Client: Which surface does this minibinder cover? The target is preprotein translocase subunit SecB from Candidatus Woesearchaeota.

Target: MTVIGIQFDKIQLEKFAPAKGKVSVNNNVAVKDVDKVEIAFGNTKQEVLKFDFEFKANYDPKIAELTFIGSLTYFDKKEKVTELAAGWKKDKKIPKEIMNPILNSILSKCNIEALVLSREVNLPPPIPMPKVNLK

Starting binder: FNFSFEWNFDAIDDYKEALKFFEDAYENGIVLEYILDDGEDGLTLPFKYSPELIKAYIDHFRTAIERYEEENQ

Modelled complex:
């Protein structure tokens, strides 16, 4: 199982007011659709799974809105890709073992871009401070 | 999936502490993670910070601190 890449179709940041004092950031990430698609792979074509996603961050009170719309390309065995696509078509569910890494990849990419954008308009980071996990 | 948090944007010393925290994690290969909690649906998502994401934090805080210091010379 492999995430091949993430592409953005829409990147929108709208700032309404300067950020001052306490700023609440409310985040939502959602997979909107899952489809089988073909991509070019060298001289052959490969069936892969495309996860359409939407990420939103709202900076309250009325400070800013950030929206990403895009897709993630997922590679796996043909049988698995077909199974996942059929499962989504049936009840719009993907097993957590697959979905959790997908959401992590989407969130990581979106947050990297959001850090760049928030920096440009002088907003705080859109995600919380992490916990230290020493190994 | 929904999660929320709060920043105090006027606290430059907190930004400097955050920068040091991320720099130390990046340089020492410390695994950073957080459990995101969707209280509305009772769902959780373990989230690990990639080195690339940590670097983006570092760049963000360095820029913010640099701007603050230039404005308050």
């Amino acid at each position: 199982m492999t995430v091949i890449g993430i592409q953005f179709d829409k990147i929108q940041l709208e700032k309404f007011a300067p950020a001052k004092g306490k700023v609440s950031v409310n985040n939502n990430v959602a997979v909107k659709d899952v489809d089988k698609v073909e991509i070019a792979f060298g001289n052959t074509k490969q069936e892969v799974l495309k996860f359409d996603f939407e990420f939103k961050a709202n900076y309250d009170p009325k400070i800013a809105e950030l929206t990403f719309i895009g897709s993630l390309t997922y590679f796996d065995k043909k049988e698995k890709v077909t199974e996942l696509a059929a499962g989504w078509k049936k009840d719009k569910k993907i097993p957590k073992e697959i979905m959790n890494p997908i959401l992590n990849s989407i969130l990581s990419k979106c947050n990297i871009e959001a850090l760049v954008l928030s920096r440009e308009v002088n907003l705080p980071p859109p995600i919380p401070m992490p916990k230290v996990n020493l190994k | 999936f929904n999660f929320s948090f709060e920043w105090n944007f006027d606290a430059i010393d907190d930004y400097k502490e955050a920068l040091k925290f991320f720099e130390d994690a990046y340089e020492n290969g410390i695994v950073l993670e957080y459990i995101l909690d969707d209280g509305e649906d009772g769902l959780t998502l373990p989230f690990k910070y990639s080195p690339e994401l940590i670097k983006a934090y570092i760049d963000h805080f360095r820029t913010a601190i640099e701007r603050y210091e230039e404005e308050n010379q």

Consultant: It covers a strand edge around target V25 to V29, a helix face from N100 to R119, and a proline-rich loop from L123 onward. All structures and effects here come from calculation, not from experiment.

Client: What do Y49F, in a binder loop, and Y57L, in helix 2, do?

Consultant: They are predicted to improve binding and enter the running best. Both tyrosines give up hydrogen bonds to the target loop's backbone. F49 lies against target I127 and P130, and L57 against L115 and I127. This patch may prefer nonpolar partners, though neither mutation is tested alone.

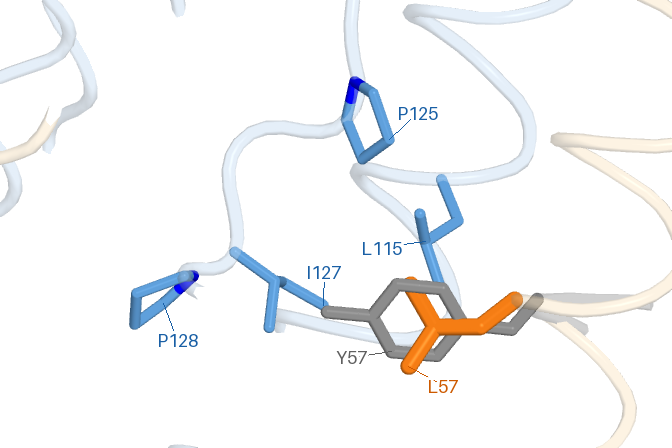
Y57L beside target L115 and I127, with the old side chain gray, the new one orange and target residues blue. In every panel, a dashed line is a polar contact in that particular model; a bond that most other predictions lack is treated as absent in the text.

Client: And F5A with N8D, in strand 1?

Consultant: Predicted binding is about the same, so neither is kept. A5 loses side-chain contact with target V25 and P126 but retains its backbone pairing, which may matter more. D8 stays beside target K22.

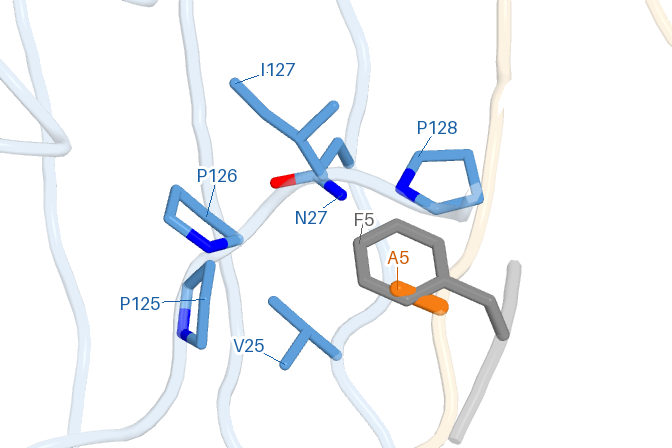
F5A with target V25, P126, I127 and P128.

Client: What about the loop mutations F1N and L32F?

Consultant: The calculation disfavors them, and they are dropped. N1 keeps its backbone bonds but leaves target L103, while F32 loses leucine's hold on P130 and V132. Either nonpolar loss could be responsible.

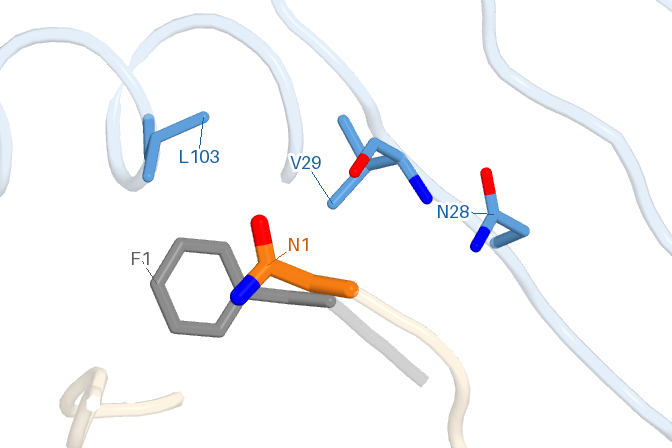
F1N with target N28, V29 and L103.

Client: How do W7Y in strand 1 and V31E in a loop fare?

Consultant: Expected affinity hardly moves, and the running best stands. Y7 still covers target P124 and P125, without tryptophan's M129 contact or hydrogen bonds to that loop. Both positions keep their backbone pairing, perhaps cushioning the change.

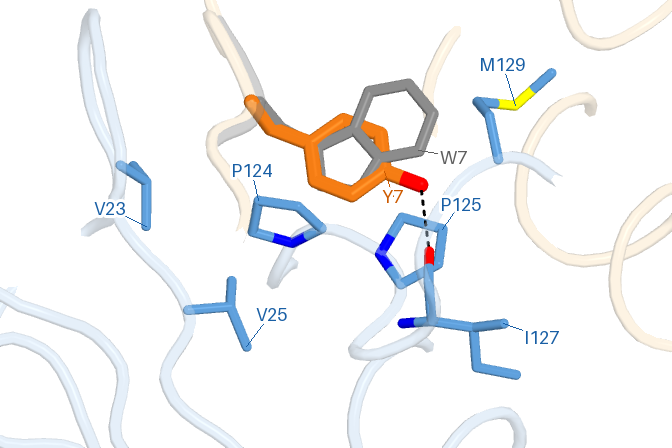
W7Y with target P124, P125 and M129.

Client: Suppose F3V in strand 1 comes with L53A in helix 2?

Consultant: That variant is predicted to bind more weakly and is set aside. V3 no longer reaches target P128, and A53 keeps I112 but loses N111. Shorter side chains probably leave the interface less filled.

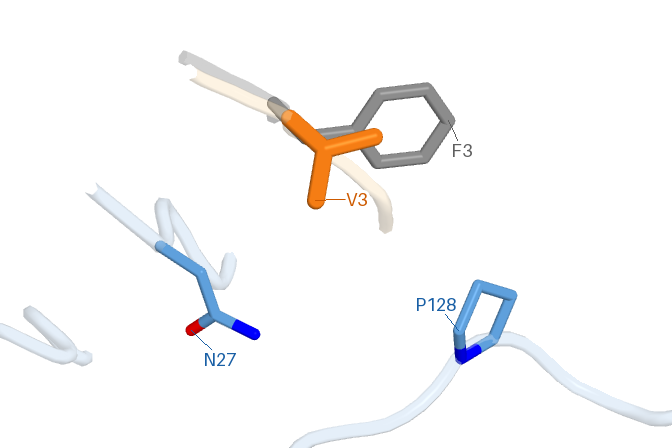
F3V with target N27 and P128.

Client: And F3W, with L45Q in strand 3?

Consultant: The calculation shows no clear preference, so neither stays. W3 trades target P128 for N27 to V29, F55 and L107, and Q45 adds hydrogen bonds to N100 and N104. These richer contacts don't explain the flat result.

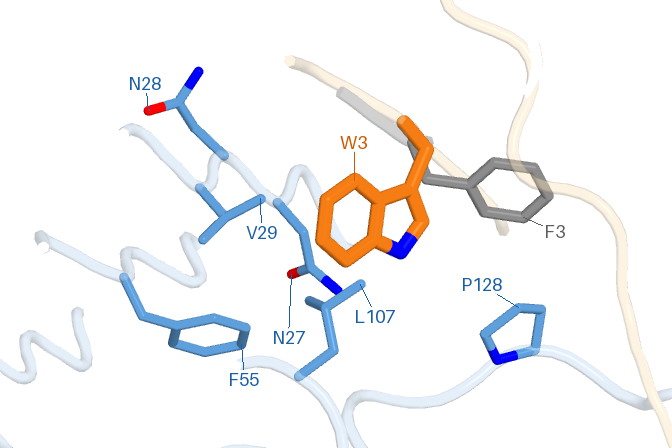
F3W with target V29, F55, L107 and P128.

Client: What of F1I with A18L, in helix 1?

Consultant: Modelled binding stays level, leaving the running best unchanged. I1 loses target L103 and a backbone bond to N28, while L18 extends past M129 to V132 and L134. Loss and gain may cancel.

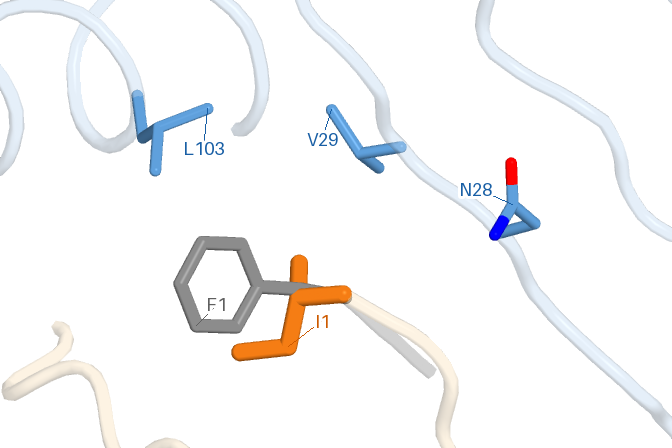
F1I with target N28, V29 and L103.

Client: What happens when F5A accompanies I35L, in strand 2?

Consultant: Little change in affinity is expected, and neither is adopted. Position 35 has no lasting target contact either way. In both F5A variants, binder F3 picks up target F55, possibly compensating for the missing ring.

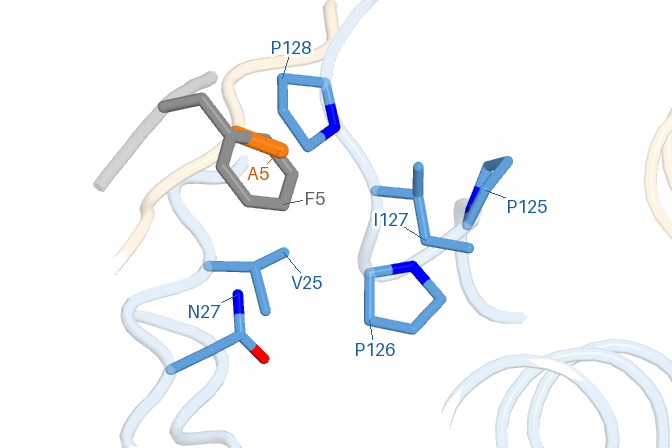
F5A with target V25, N27 and P126 to P128.

Client: How about D10E in strand 1 and H60Y in helix 2?

Consultant: This pair is expected to enhance affinity and is carried forward. Y60 keeps histidine's place against target L115, S118, R119 and P125 and its bond to the L123 backbone, losing the bond to L115 but reaching P124. E10 lets go of target K20 and G21. The larger ring may fit better, but its effect isn't isolated.

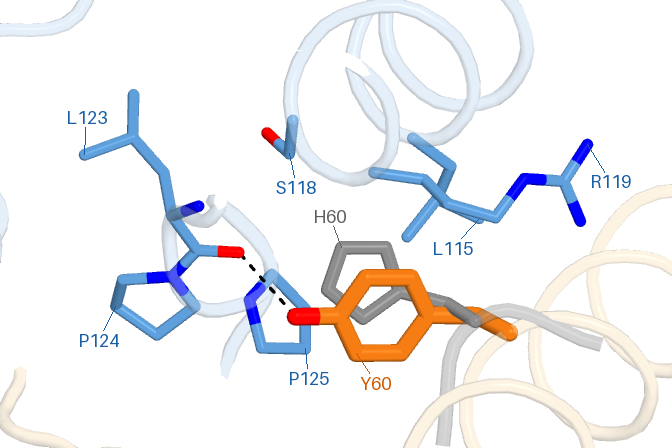
H60Y with target L115, R119, L123, P124 and P125.

Client: And F9V with Y34V, in strands 1 and 2?

Consultant: The calculation favors them, so both join the running best. V9 exchanges target N122 and L123 for K20 and G21, with its backbone pairing intact. V34 gives up a hydrogen bond to target N111 and adds P130 to its P128 contact. Valine's liking for strands may contribute.

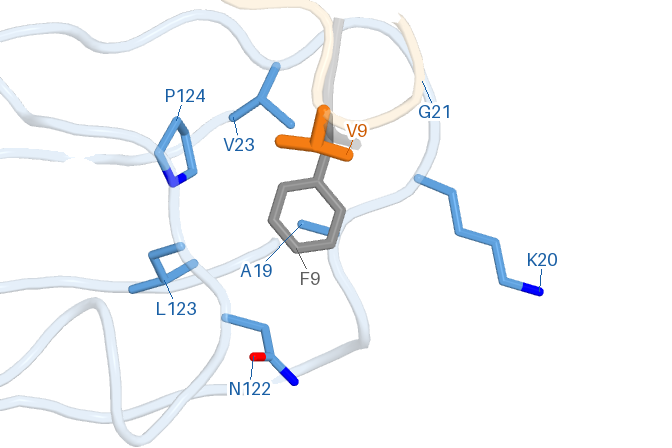
F9V with target K20, G21, N122 and L123.

Client: What does N8D do alongside F47L, in strand 3?

Consultant: Together they are predicted to impair binding and are discarded. F47 spans target N104, L107, S108 and I127, whereas L47 reaches only N104. D8 keeps asparagine's contacts and appears in an earlier neutral variant, so the lost ring is the likelier cause.

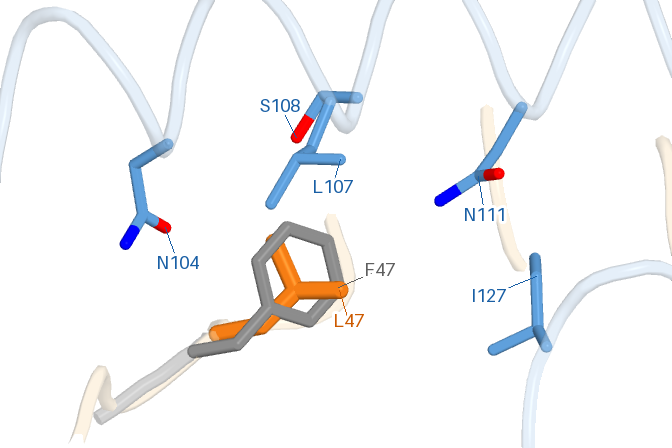
F47L with target N104, L107, S108 and I127.

Client: What about F1M and G39E, both in loops?

Consultant: The variant is predicted to bind more tightly and becomes the running best. F1's pairing with target V29 disappears, M1 only grazes K92, and position 39 stays clear of the target. However, strand 1 slides into a new register: binder F3 pairs with target V31 instead of N27, and binder W7 takes over N27, lying against F55 and L107. That rearrangement plausibly explains the gain.

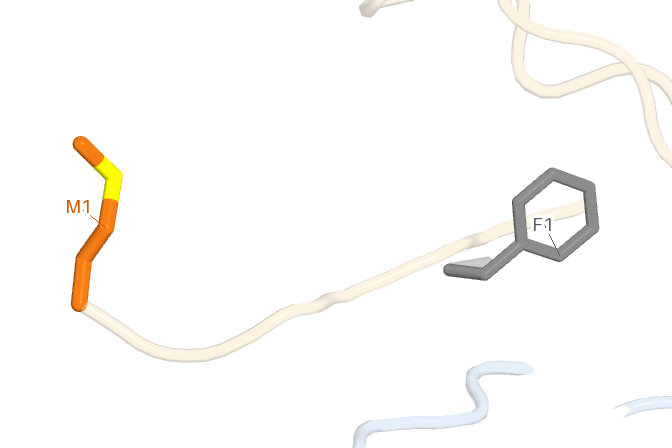
F1M, with the old binder laid onto the new pose.

Client: And F21Y with F22L, in helix 1?

Consultant: They are expected to reduce affinity sharply and are rejected. Both phenylalanines cover target M129 and P130. Y21 moves to K131 and V132, L22 keeps only M129, and the binder shifts, breaking F3's new pairing. This loop seems to suit two nonpolar rings.

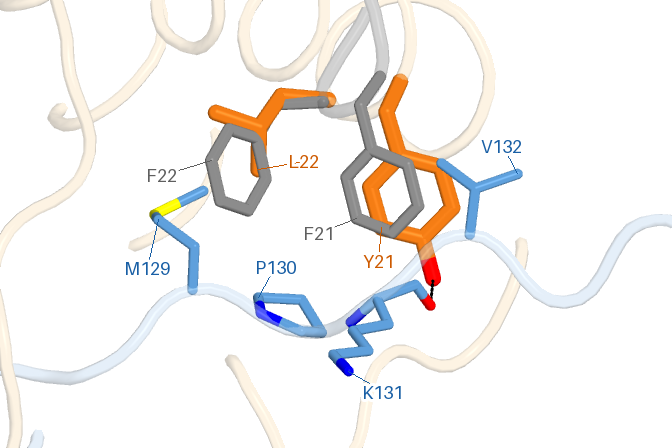
F21Y and F22L with target M129 to V132.

Client: How do Y15M in helix 1 and E33L in strand 2 compare?

Consultant: They are strongly disfavored by the calculation, so neither is retained. M15 loses a faint contact with target P124 and P125, L33 loses backbone pairing with K131, and strand 1 slips back to its earlier register. The K131 pairing may help hold the whole arrangement.

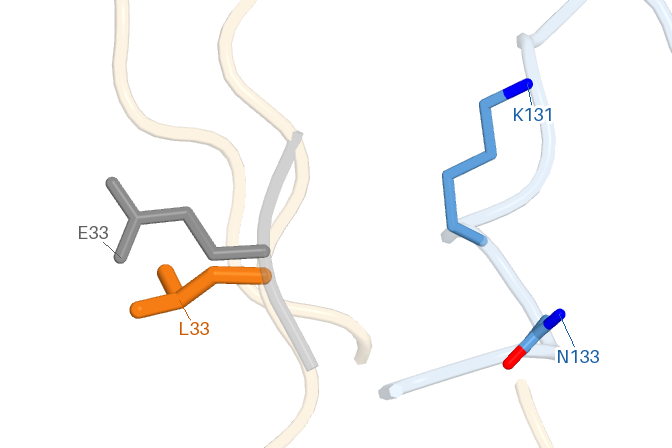
E33L with target K131 and N133.

Client: What if N8E is combined with L32F?

Consultant: Much weaker binding is predicted, and the running best stands. E8 exchanges a hydrogen bond to target N26 for contact with K22 and S24, F32 loses V132, and the binder repositions. Both L32F variants fare worse, suggesting that a ring fits poorly there, though neither isolates it.

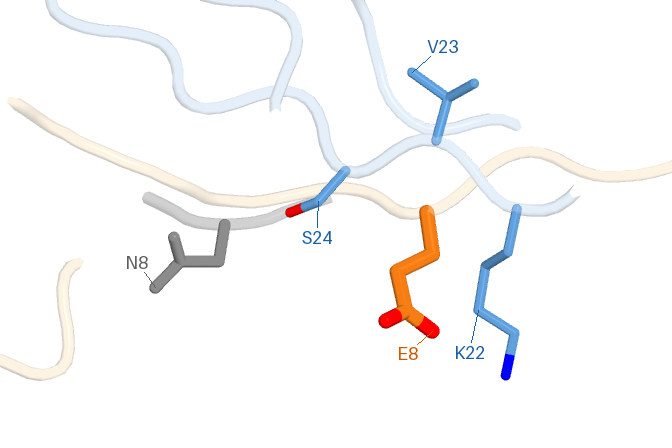
N8E with target K22 to S24, the old binder overlaid on the new pose.

Client: And D59E with Y60M, in helix 2?

Consultant: These are predicted to impair binding and are left out. Position 59 merely loses a glancing contact with target R119. M60 keeps P125 but gives up L115, S118, R119 and the L123 hydrogen bond, probably because methionine offers neither a ring nor a donor.

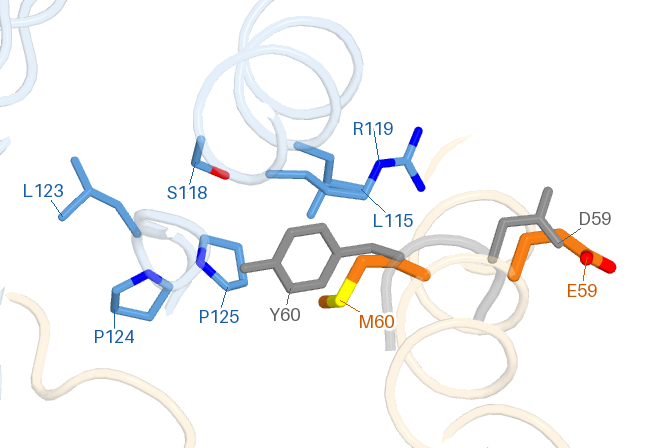
Y60M and D59E with target L115, R119, L123 and P125.

Client: What comes of F5G and E6I, in strand 1?

Consultant: Affinity is expected to fall, so both are dropped. I6 cannot make glutamate's hydrogen bond to target N26, and G5 pairs with V25 instead of V29, restoring the earlier register. Glycine's flexibility may also loosen the strand.

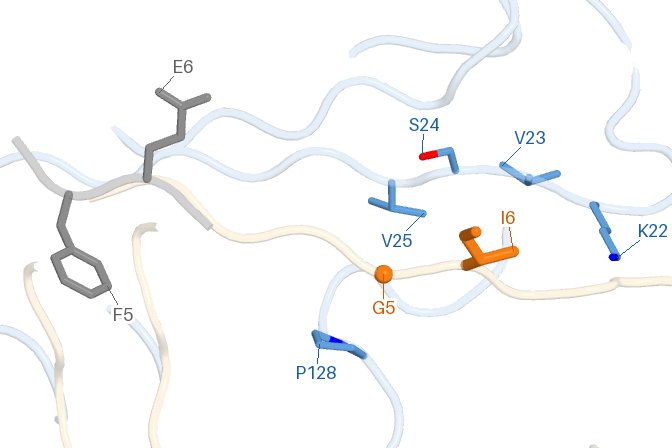
F5G and E6I with target S24 and V25, the old binder overlaid on the new pose.

Client: How about E33S and P46N, in strands 2 and 3?

Consultant: Predicted binding is essentially unchanged, and neither is taken up. S33 still pairs with target K131, and N46 still bonds to N104. Both use the binder's backbone, which may explain the tolerance, although the E33L variant warns against assuming any side chain will do.

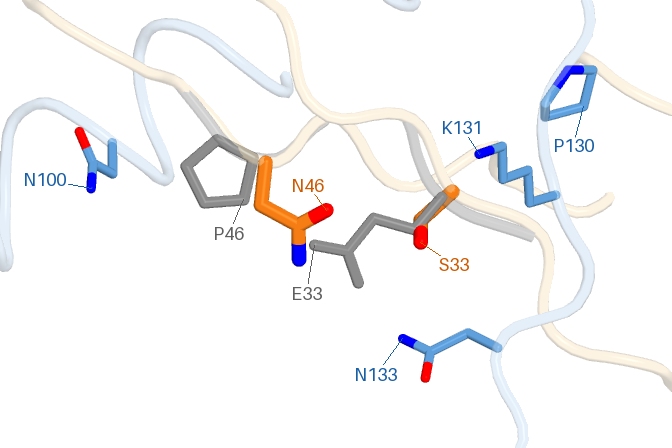
E33S and P46N with target N100, K131 and N133.

Client: And L32G in the loop with L45S in strand 3?

Consultant: That variant is predicted to bind far more weakly and is not kept. G32 loses target V132 and only brushes P130 and K131. S45 hydrogen-bonds to target N100 but loses L103, which the tolerated Q45 retains. Lost side-chain bulk is a likely cause at either site.

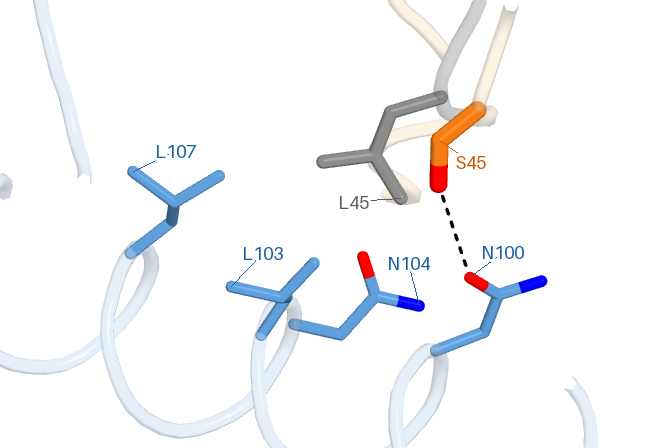
L45S with target N100, L103 and N104.

Client: Which design is best overall?

Consultant: The one carrying F1M, F9V, D10E, Y34V, G39E, Y49F, Y57L and H60Y. It is predicted to bind far more tightly than the start, with a confidently modelled interface.

Final binder: MNFSFEWNVEAIDDYKEALKFFEDAYENGIVLEVILDDEEDGLTLPFKFSPELIKALIDYFRTAIERYEEENQ

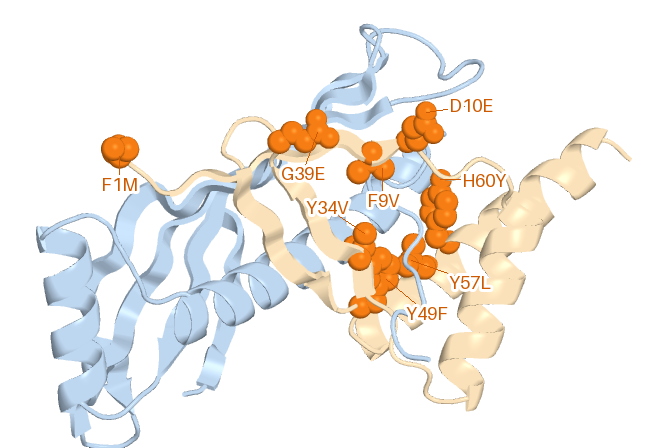
The final complex, with the target pale blue, the binder pale orange and side chains that differ from the start as orange spheres.

Client: So what does this target want from a binder?

Consultant: The predictions favor a strand paired along target V23 to V31, with aromatic binder F3 against M99 and L103, W7 against F55 and L107, and polar E6 and N8 bonding to N26.

Over target I127 to V132, they favor nonpolar side chains: rings at binder 21, 22 and 49, leucine at 32 and valine at 34, with backbone pairing at 33. Along the target helix, they favor a long side chain at binder 45, phenylalanine at 47, leucines at 53 and 57, and a hydrogen-bonding ring at 60.

They disfavor trimming those anchors, placing phenylalanine or glycine at 32, and disturbing the strand register. Because the mutations come in pairs, each single-position preference remains an inference.